Editing a minibinder against a DUF5071 protein

The target is a DUF5071 domain-containing protein from Bacteroidota, possibly just one domain of it: MNLQDLVPKEKGDDQNIRKLKKLSFEEIQPIIPNLLMWLQDINWPIATDVADVLEPFSDKLTPYLMEIFKTKDGMWKYWILTIYGRETRDEIFLKEITRIATIPTRDEVECEVDLEAQAILNGDYK

The starting binder has 84 residues: MERRKLTPEQAQLVKDLHGVASDLVDKYKPEDPFSPEYQETKRDIFVALRKLVAEGKREEINAEVNKIFEKHGLDIKVTKKLLQ

The two are predicted to dock like this:
């Protein structure tokens, strides 16, 4: 079974979650972008399971998260901030949070990503 | 600009409204949940819900959601009260 076969294929596909949780960062790294796509809607049944799979690697996700902030998907950006942005100490991620708080794009304003970024920088979650 | 701070209560409201938007679009079984059309429809619904709730205009939600479905070419008419 190749690595891409472990990625959920639909919103309720939890059949490979146990296998995914056993992978090291180096093993899971090639499919991290595909896994992060399942966090576009936290209400999807699989989303909590995927967040749990990635949780041990939270401090290593920054390069992948920065690609998400290049999209126009404000809802995805909002959830990524709530999951990974509230406790981050990563300087690259904090710089992007600062950009969102001060120079938000249209999708970031519409989905309240700018307000979440401002709350993080104000220390509201510490 | 009022209500710029996200309290836990506001964060839960955002999650709940996102869920309402997701459930509405998912009932019509989009071919690909990652498609731009699905994501744009869901986003438009979320934005409208958030605005109408903040303005105290919950009674206008169904009409506005139905306009959004028409905009995206979906023959969908919501008559149930979406928020209690």

The target's site combines aromatic and sulfur-containing side chains (M37, W38, W44, M75, Y78, W79, C111) with charged ones (K11, D41, D73, E110, E112, D124). The binder meets it with its first two helices, the loop between them and its N-terminal tail. None of these binders has been made or tested, so every structure and outcome here is a prediction. Each step edits the reference, meaning the best design so far.

Does V14M/P33E/R43Y make the binder stick better? No, predicted binding is far worse. In the reference, V14 on helix 1 touches the target's Y78, loop residue P33 lies against its K11 and W44, and R43 on helix 2 meets its C111. The variant has no reliable placement, so no single edit can be blamed.

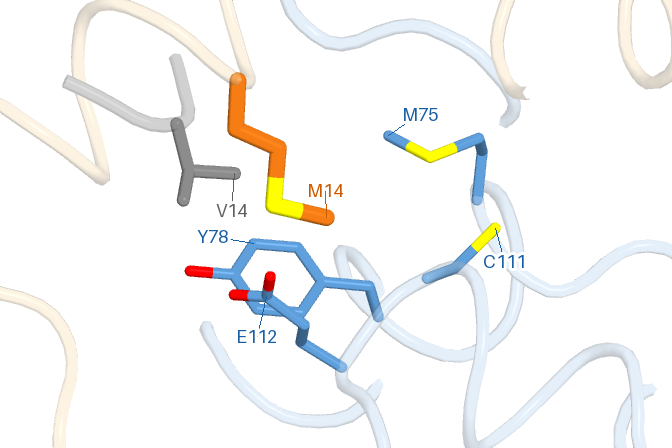
V14M near the target's M75, Y78, C111 and E112, with the old side chain gray, the new one orange and target residues blue. Here and below, any dashes link polar atoms that lie close in one sampled model; only those that persist from model to model count as bonds in the text.

Which direction does binding move with F34H? It is predicted to stay about flat. Loop residue F34 nestles among the target's M37, W38, Q40 and W44. Histidine keeps much of that packing and adds hydrogen bonds to Q40 and the M37 backbone, which may compensate for a smaller, more polar ring.

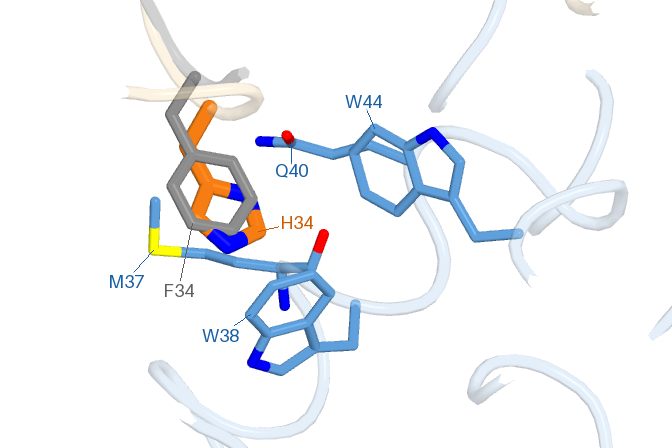
F34H among the target's M37, W38, Q40 and W44.

Is A11K/S22E/V47N harmful or helpful? Very harmful, by prediction. On helix 1, A11 grazes the target's Y78 and S22 hydrogen-bonds to its D41, while V47 on helix 2 rests against its E110. The variant cannot be placed with confidence. Glutamate at 22 could repel D41, but the edits are not separated.

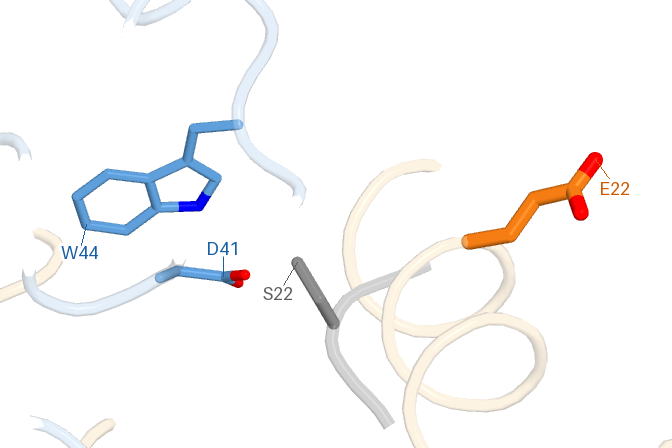
S22E overlaid on the reference pose, beside the target's D41 and W44.

Does F34Y/Q39N make a better binder? No, the model makes it a much worse one, with no dependable pose. Tyrosine adds a hydroxyl to the closely packed ring at 34, and asparagine shortens the helix 2 side chain that hydrogen-bonds to the target's Q40. Either could be responsible.

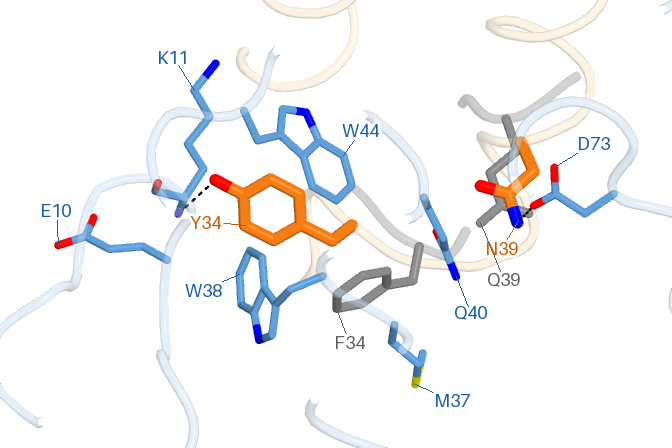
F34Y/Q39N with the target's M37, W38, Q40, W44 and D73.

How does F34H/V47H change binding? It erodes predicted binding. H34 again packs and hydrogen-bonds around the target's M37 and Q40, while H47 exchanges valine's packing on the target's E110 for a hydrogen bond to that residue's backbone. Since F34H alone is neutral, V47H is the likely cost.

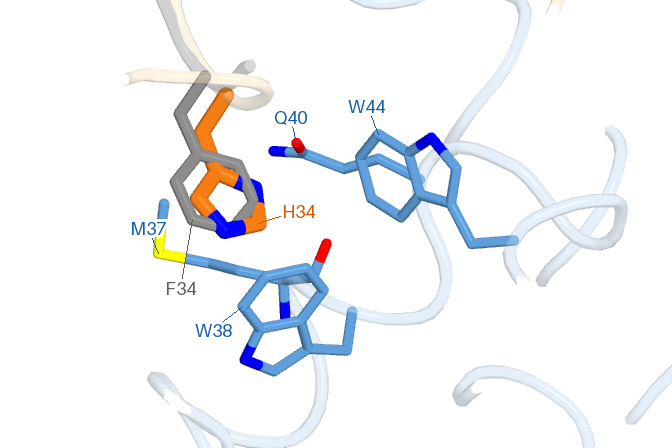
F34H beside the target's M37, W38, Q40 and W44.

Is A11W/D26Y/F34W a help, a hindrance or neither? Neither in the prediction, although the binder shifts. W11 reaches the target's M75, Y78, C111 and E112. On helix 1, Y26 gives up a salt bridge to the target's K11 and lies against its M37 and W38. W34 leaves phenylalanine's spot for the target's P33, E67, I68 and W76. The new packing seems to offset lost contacts, including binder V14 with target Y78. The starting design remains the reference.

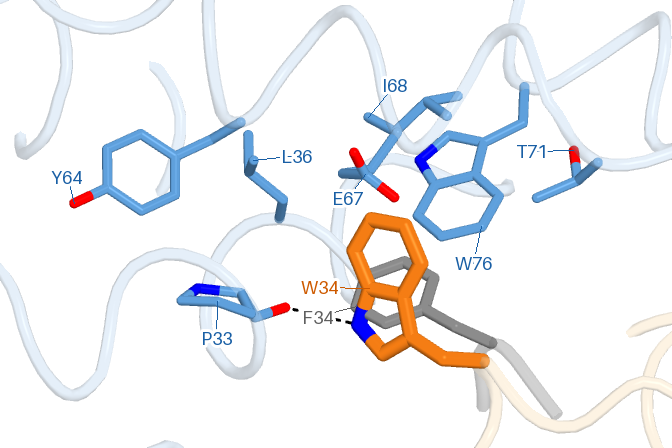
F34W near the target's P33, E67, I68 and W76, with the old binder overlaid on the new pose.

Would P33V/R43L improve the binder's grip? No, it is predicted to weaken it. V33 keeps proline's contact with the target's W44 but loses K11, and L43 only brushes the target's K72, M75 and C111. Two salt bridges also disappear, from binder K5 to target D124 and from binder K42 to target D41. Losing proline's rigidity might contribute too.

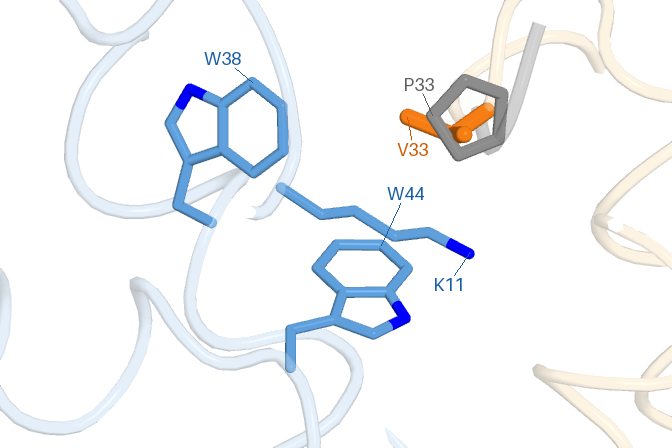
P33V beside the target's K11, W38 and W44.

Which way does A11R move binding? Upward, according to the model. Where alanine hardly reaches the target's Y78, arginine extends to its C-terminal end, forming a salt bridge with D124 and both packing against and hydrogen-bonding to Y125. Length and positive charge appear to suit this acidic, aromatic spot. The binder's V14 and H18 also gain contacts. A11R joins the reference.

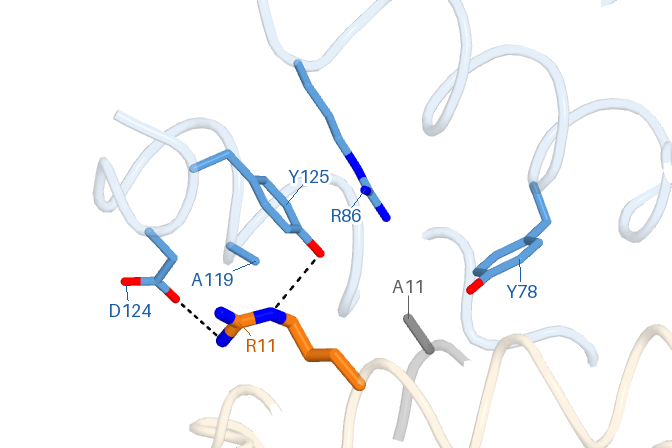
A11R with the target's Y78, R86, A119, D124 and Y125.

Does F34A help or harm the complex? It is predicted to harm it badly, leaving no trustworthy pose. Alanine removes the ring that sits among the target's M37, W38, Q40 and W44. Given that histidine is tolerated, this patch probably needs a suitably sized ring to fill it.

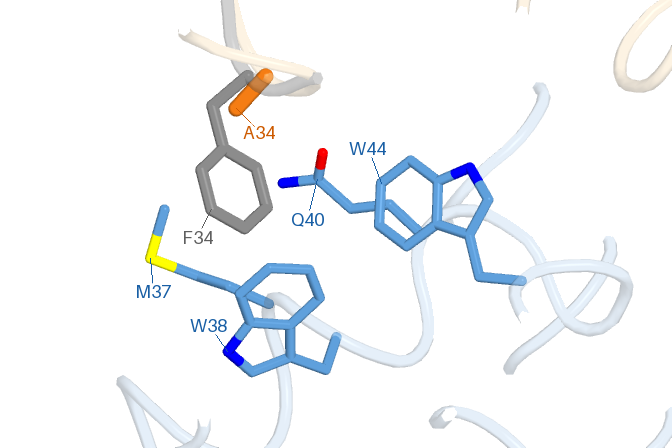
F34A overlaid on the reference pose, with the target's M37, W38, Q40 and W44.

Is the binder better with Q39R/V47R/F69L? No, it is about the same by prediction. R39 trades a hydrogen bond to the target's Q40 for packing there and a salt bridge to D73. R47 forms a salt bridge with the target's E110, but the binder's R43 loses the one it has in the current reference. Position 69, on helix 3, makes no lasting target contact with either residue.

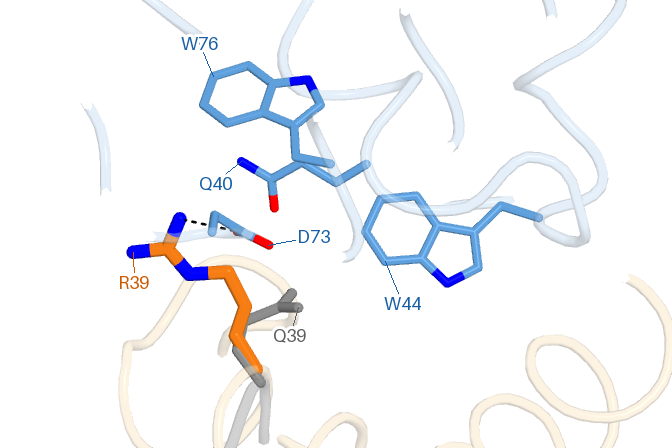
Q39R near the target's Q40, W44, D73 and W76.

What does Q39R do by itself? It leaves computed binding essentially as is. Arginine lies along the target's Q40, hydrogen-bonds to its backbone and pairs with D73, whereas glutamine offers a hydrogen bond to Q40. The extra contacts bring no clear gain, perhaps because burying charges has its own cost.

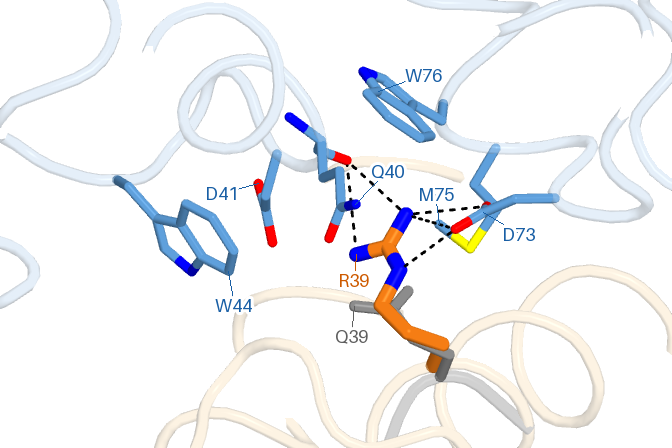
Q39R with the target's Q40, D41, D73 and W76.

What is the verdict on K15R/D26E? Neither help nor hindrance, the prediction says. On helix 1, R15 still rests on the target's W79 but loses a backbone hydrogen bond to Y78 and approaches the positive R86. E26 keeps the salt bridge to the target's K11 and adds a hydrogen bond to W44, but nears the negative D41. Gains and repulsions may cancel.

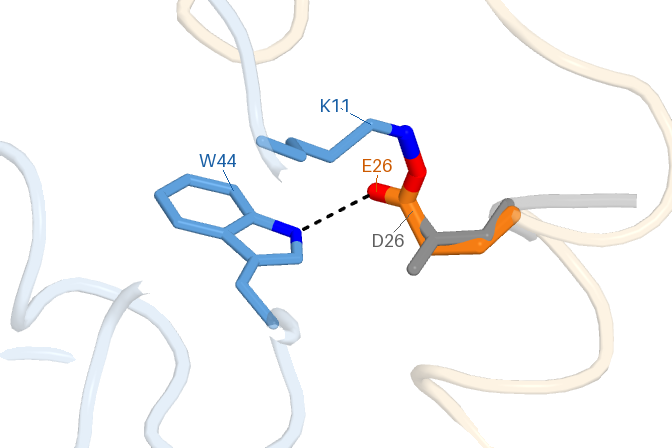
D26E beside the target's K11 and W44.

Does V47R on its own tighten binding? No, predicted binding falls sharply. R47 touches the target's E110, as valine does, but forms no salt bridge this time, and the binder's R43 loses its bridge to E110. That may leave the acid without a partner, though the contacts do not fully explain so large a drop.

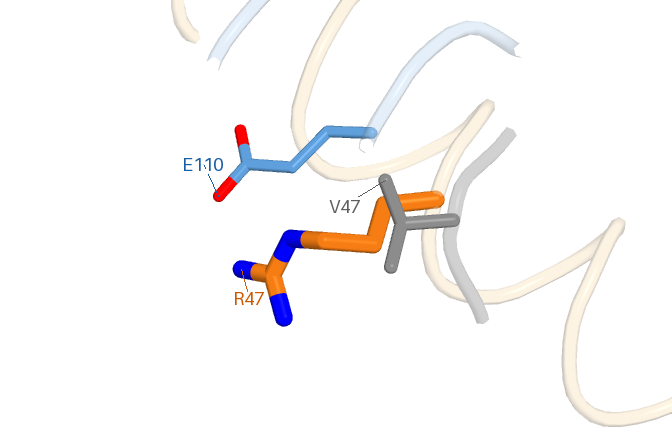
V47R beside the target's E110.

Where does binding go with L6Y/S35D/Q39R? It goes up in the model. In the tail, L6 touches the target's L115, while Y6 covers L115, E116 and A119 and hydrogen-bonds to E116. D35, in the loop, makes no sustained target contact, just like serine. R39 again pairs with the target's D73, and the binder's R4 gains a salt bridge to target E112. With Q39R neutral alone, tyrosine is a plausible contributor, but it is not isolated. All three edits enter the reference.

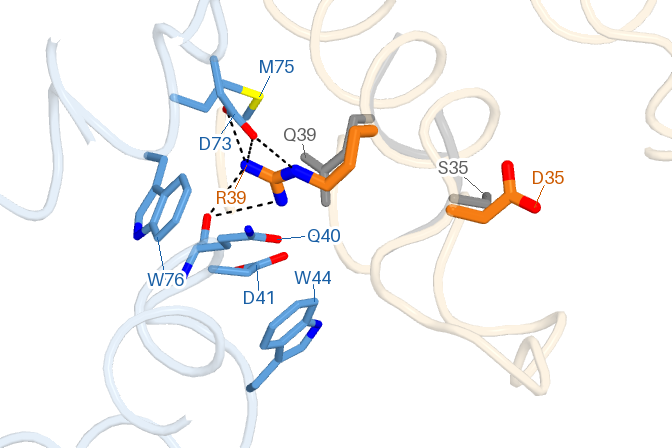
Q39R and S35D, with the target's Q40, W44, D73 and W76.

Is R4N/R11W/R50Y helpful or harmful? Strongly harmful, as modelled, with no convincing pose. It removes three arginines that form salt bridges: R4 in the tail and R50 on helix 2 with the target's E112, and R11 with its D124. Stripping that much positive charge from an acidic surface is a likely cause, though each edit's share is unknown.

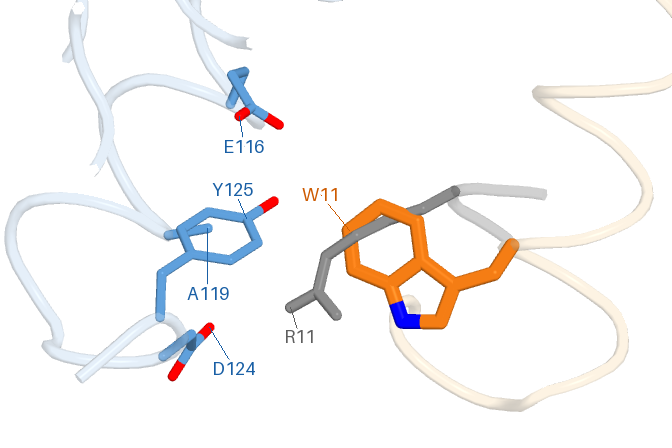
R11W overlaid on the reference pose, near the target's E116, A119, D124 and Y125.

Does R39H improve the binder? No, it is predicted to make it far worse. Histidine hydrogen-bonds to the target's D73 and touches W76, but loses the salt bridge and the hold on Q40. The binder shifts, and its R11 comes away from the target's D124 and Y125. Glutamine and arginine both engage Q40, so that contact may matter more than charge here.

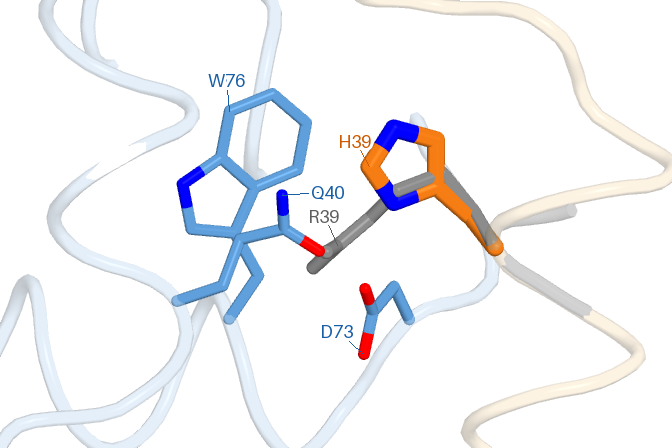
R39H with the target's Q40, D73 and W76, the old binder overlaid on the new pose.

How does K42E/R43I affect binding? It boosts predicted binding. On helix 2, I43 packs against the target's M75, replacing arginine's contacts with E110 and C111. E42 loses lysine's M75 contact and its salt bridge to the target's D41, leaving two acids close together. The tail rearranges: Y6 gains the target's Y78 and E112, while R3 and R4 lose salt bridges. New packing may outweigh the charge penalty, but the contacts do not explain the gain well. Both edits are kept.

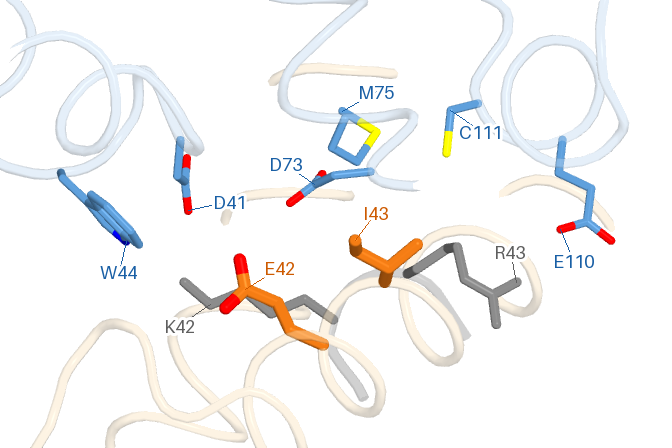
K42E/R43I with the target's D41, M75, E110 and C111.

Is S22M/D26E/V47R a help or a hindrance? A hindrance, by prediction. M22 replaces serine's hydrogen bond to the target's D41 with packing on D41, N43 and W44. E26 keeps the salt bridge to the target's K11, and R47 makes one with its E110. The lost serine bond is a suspect, but so is V47R, given its showing alone. The reference stands.

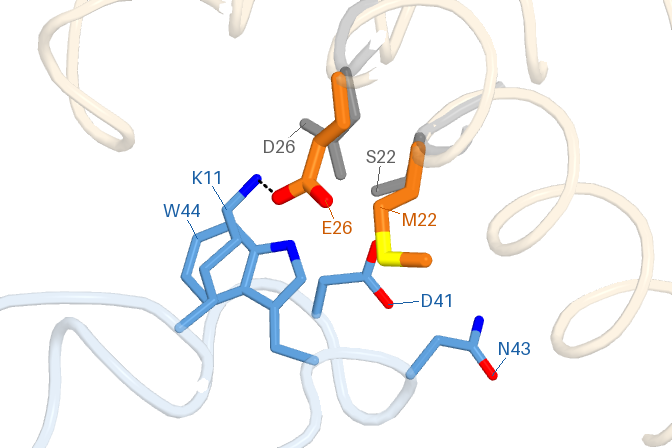
S22M/D26E with the target's K11, D41, N43 and W44.

The best design overall carries L6Y/A11R/S35D/Q39R/K42E/R43I, and is predicted to bind far better than the start, with a confidently modelled interface: MERRKYTPEQRQLVKDLHGVASDLVDKYKPEDPFDPEYRETEIDIFVALRKLVAEGKREEINAEVNKIFEKHGLDIKVTKKLLQ

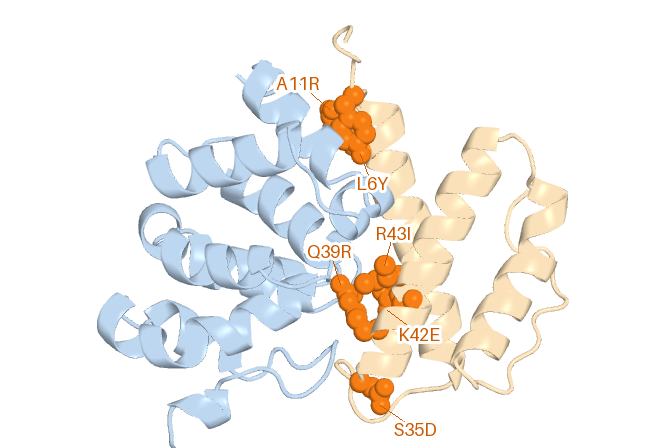
The final complex, with the target pale blue, the binder pale orange and side chains that differ from the start as orange spheres.

The predictions favor a binder that covers the target's aromatic and methionine surfaces and pairs with the charges around them. Binder position 34 wants a ring, phenylalanine or histidine, against the target's M37, W38 and W44. In the best design, binder V14, K15 and H18 cover the target's Y78 and W79, binder I43 and F46 cover M75, and binder Y6 lies among Y78, E112, L115 and E116.

Arginine at binder position 11 is the one gain traced to a single edit. In the final model it holds the target's Y125, while binder R3 and K5 pair with D124. Position 39 suits glutamine or arginine reaching the target's Q40. The best design also retains binder S22 against target D41, D26 against K11, V47 against E110 and R50 against E112, although only valine's position is probed alone.

The predictions argue against alanine at 34, histidine at 39, arginine or histidine at 47, and removing several arginines that face the target's acids. They also caution against judging an edit by its new contacts alone, since an added salt bridge or hydrogen bond often leaves predicted binding no better.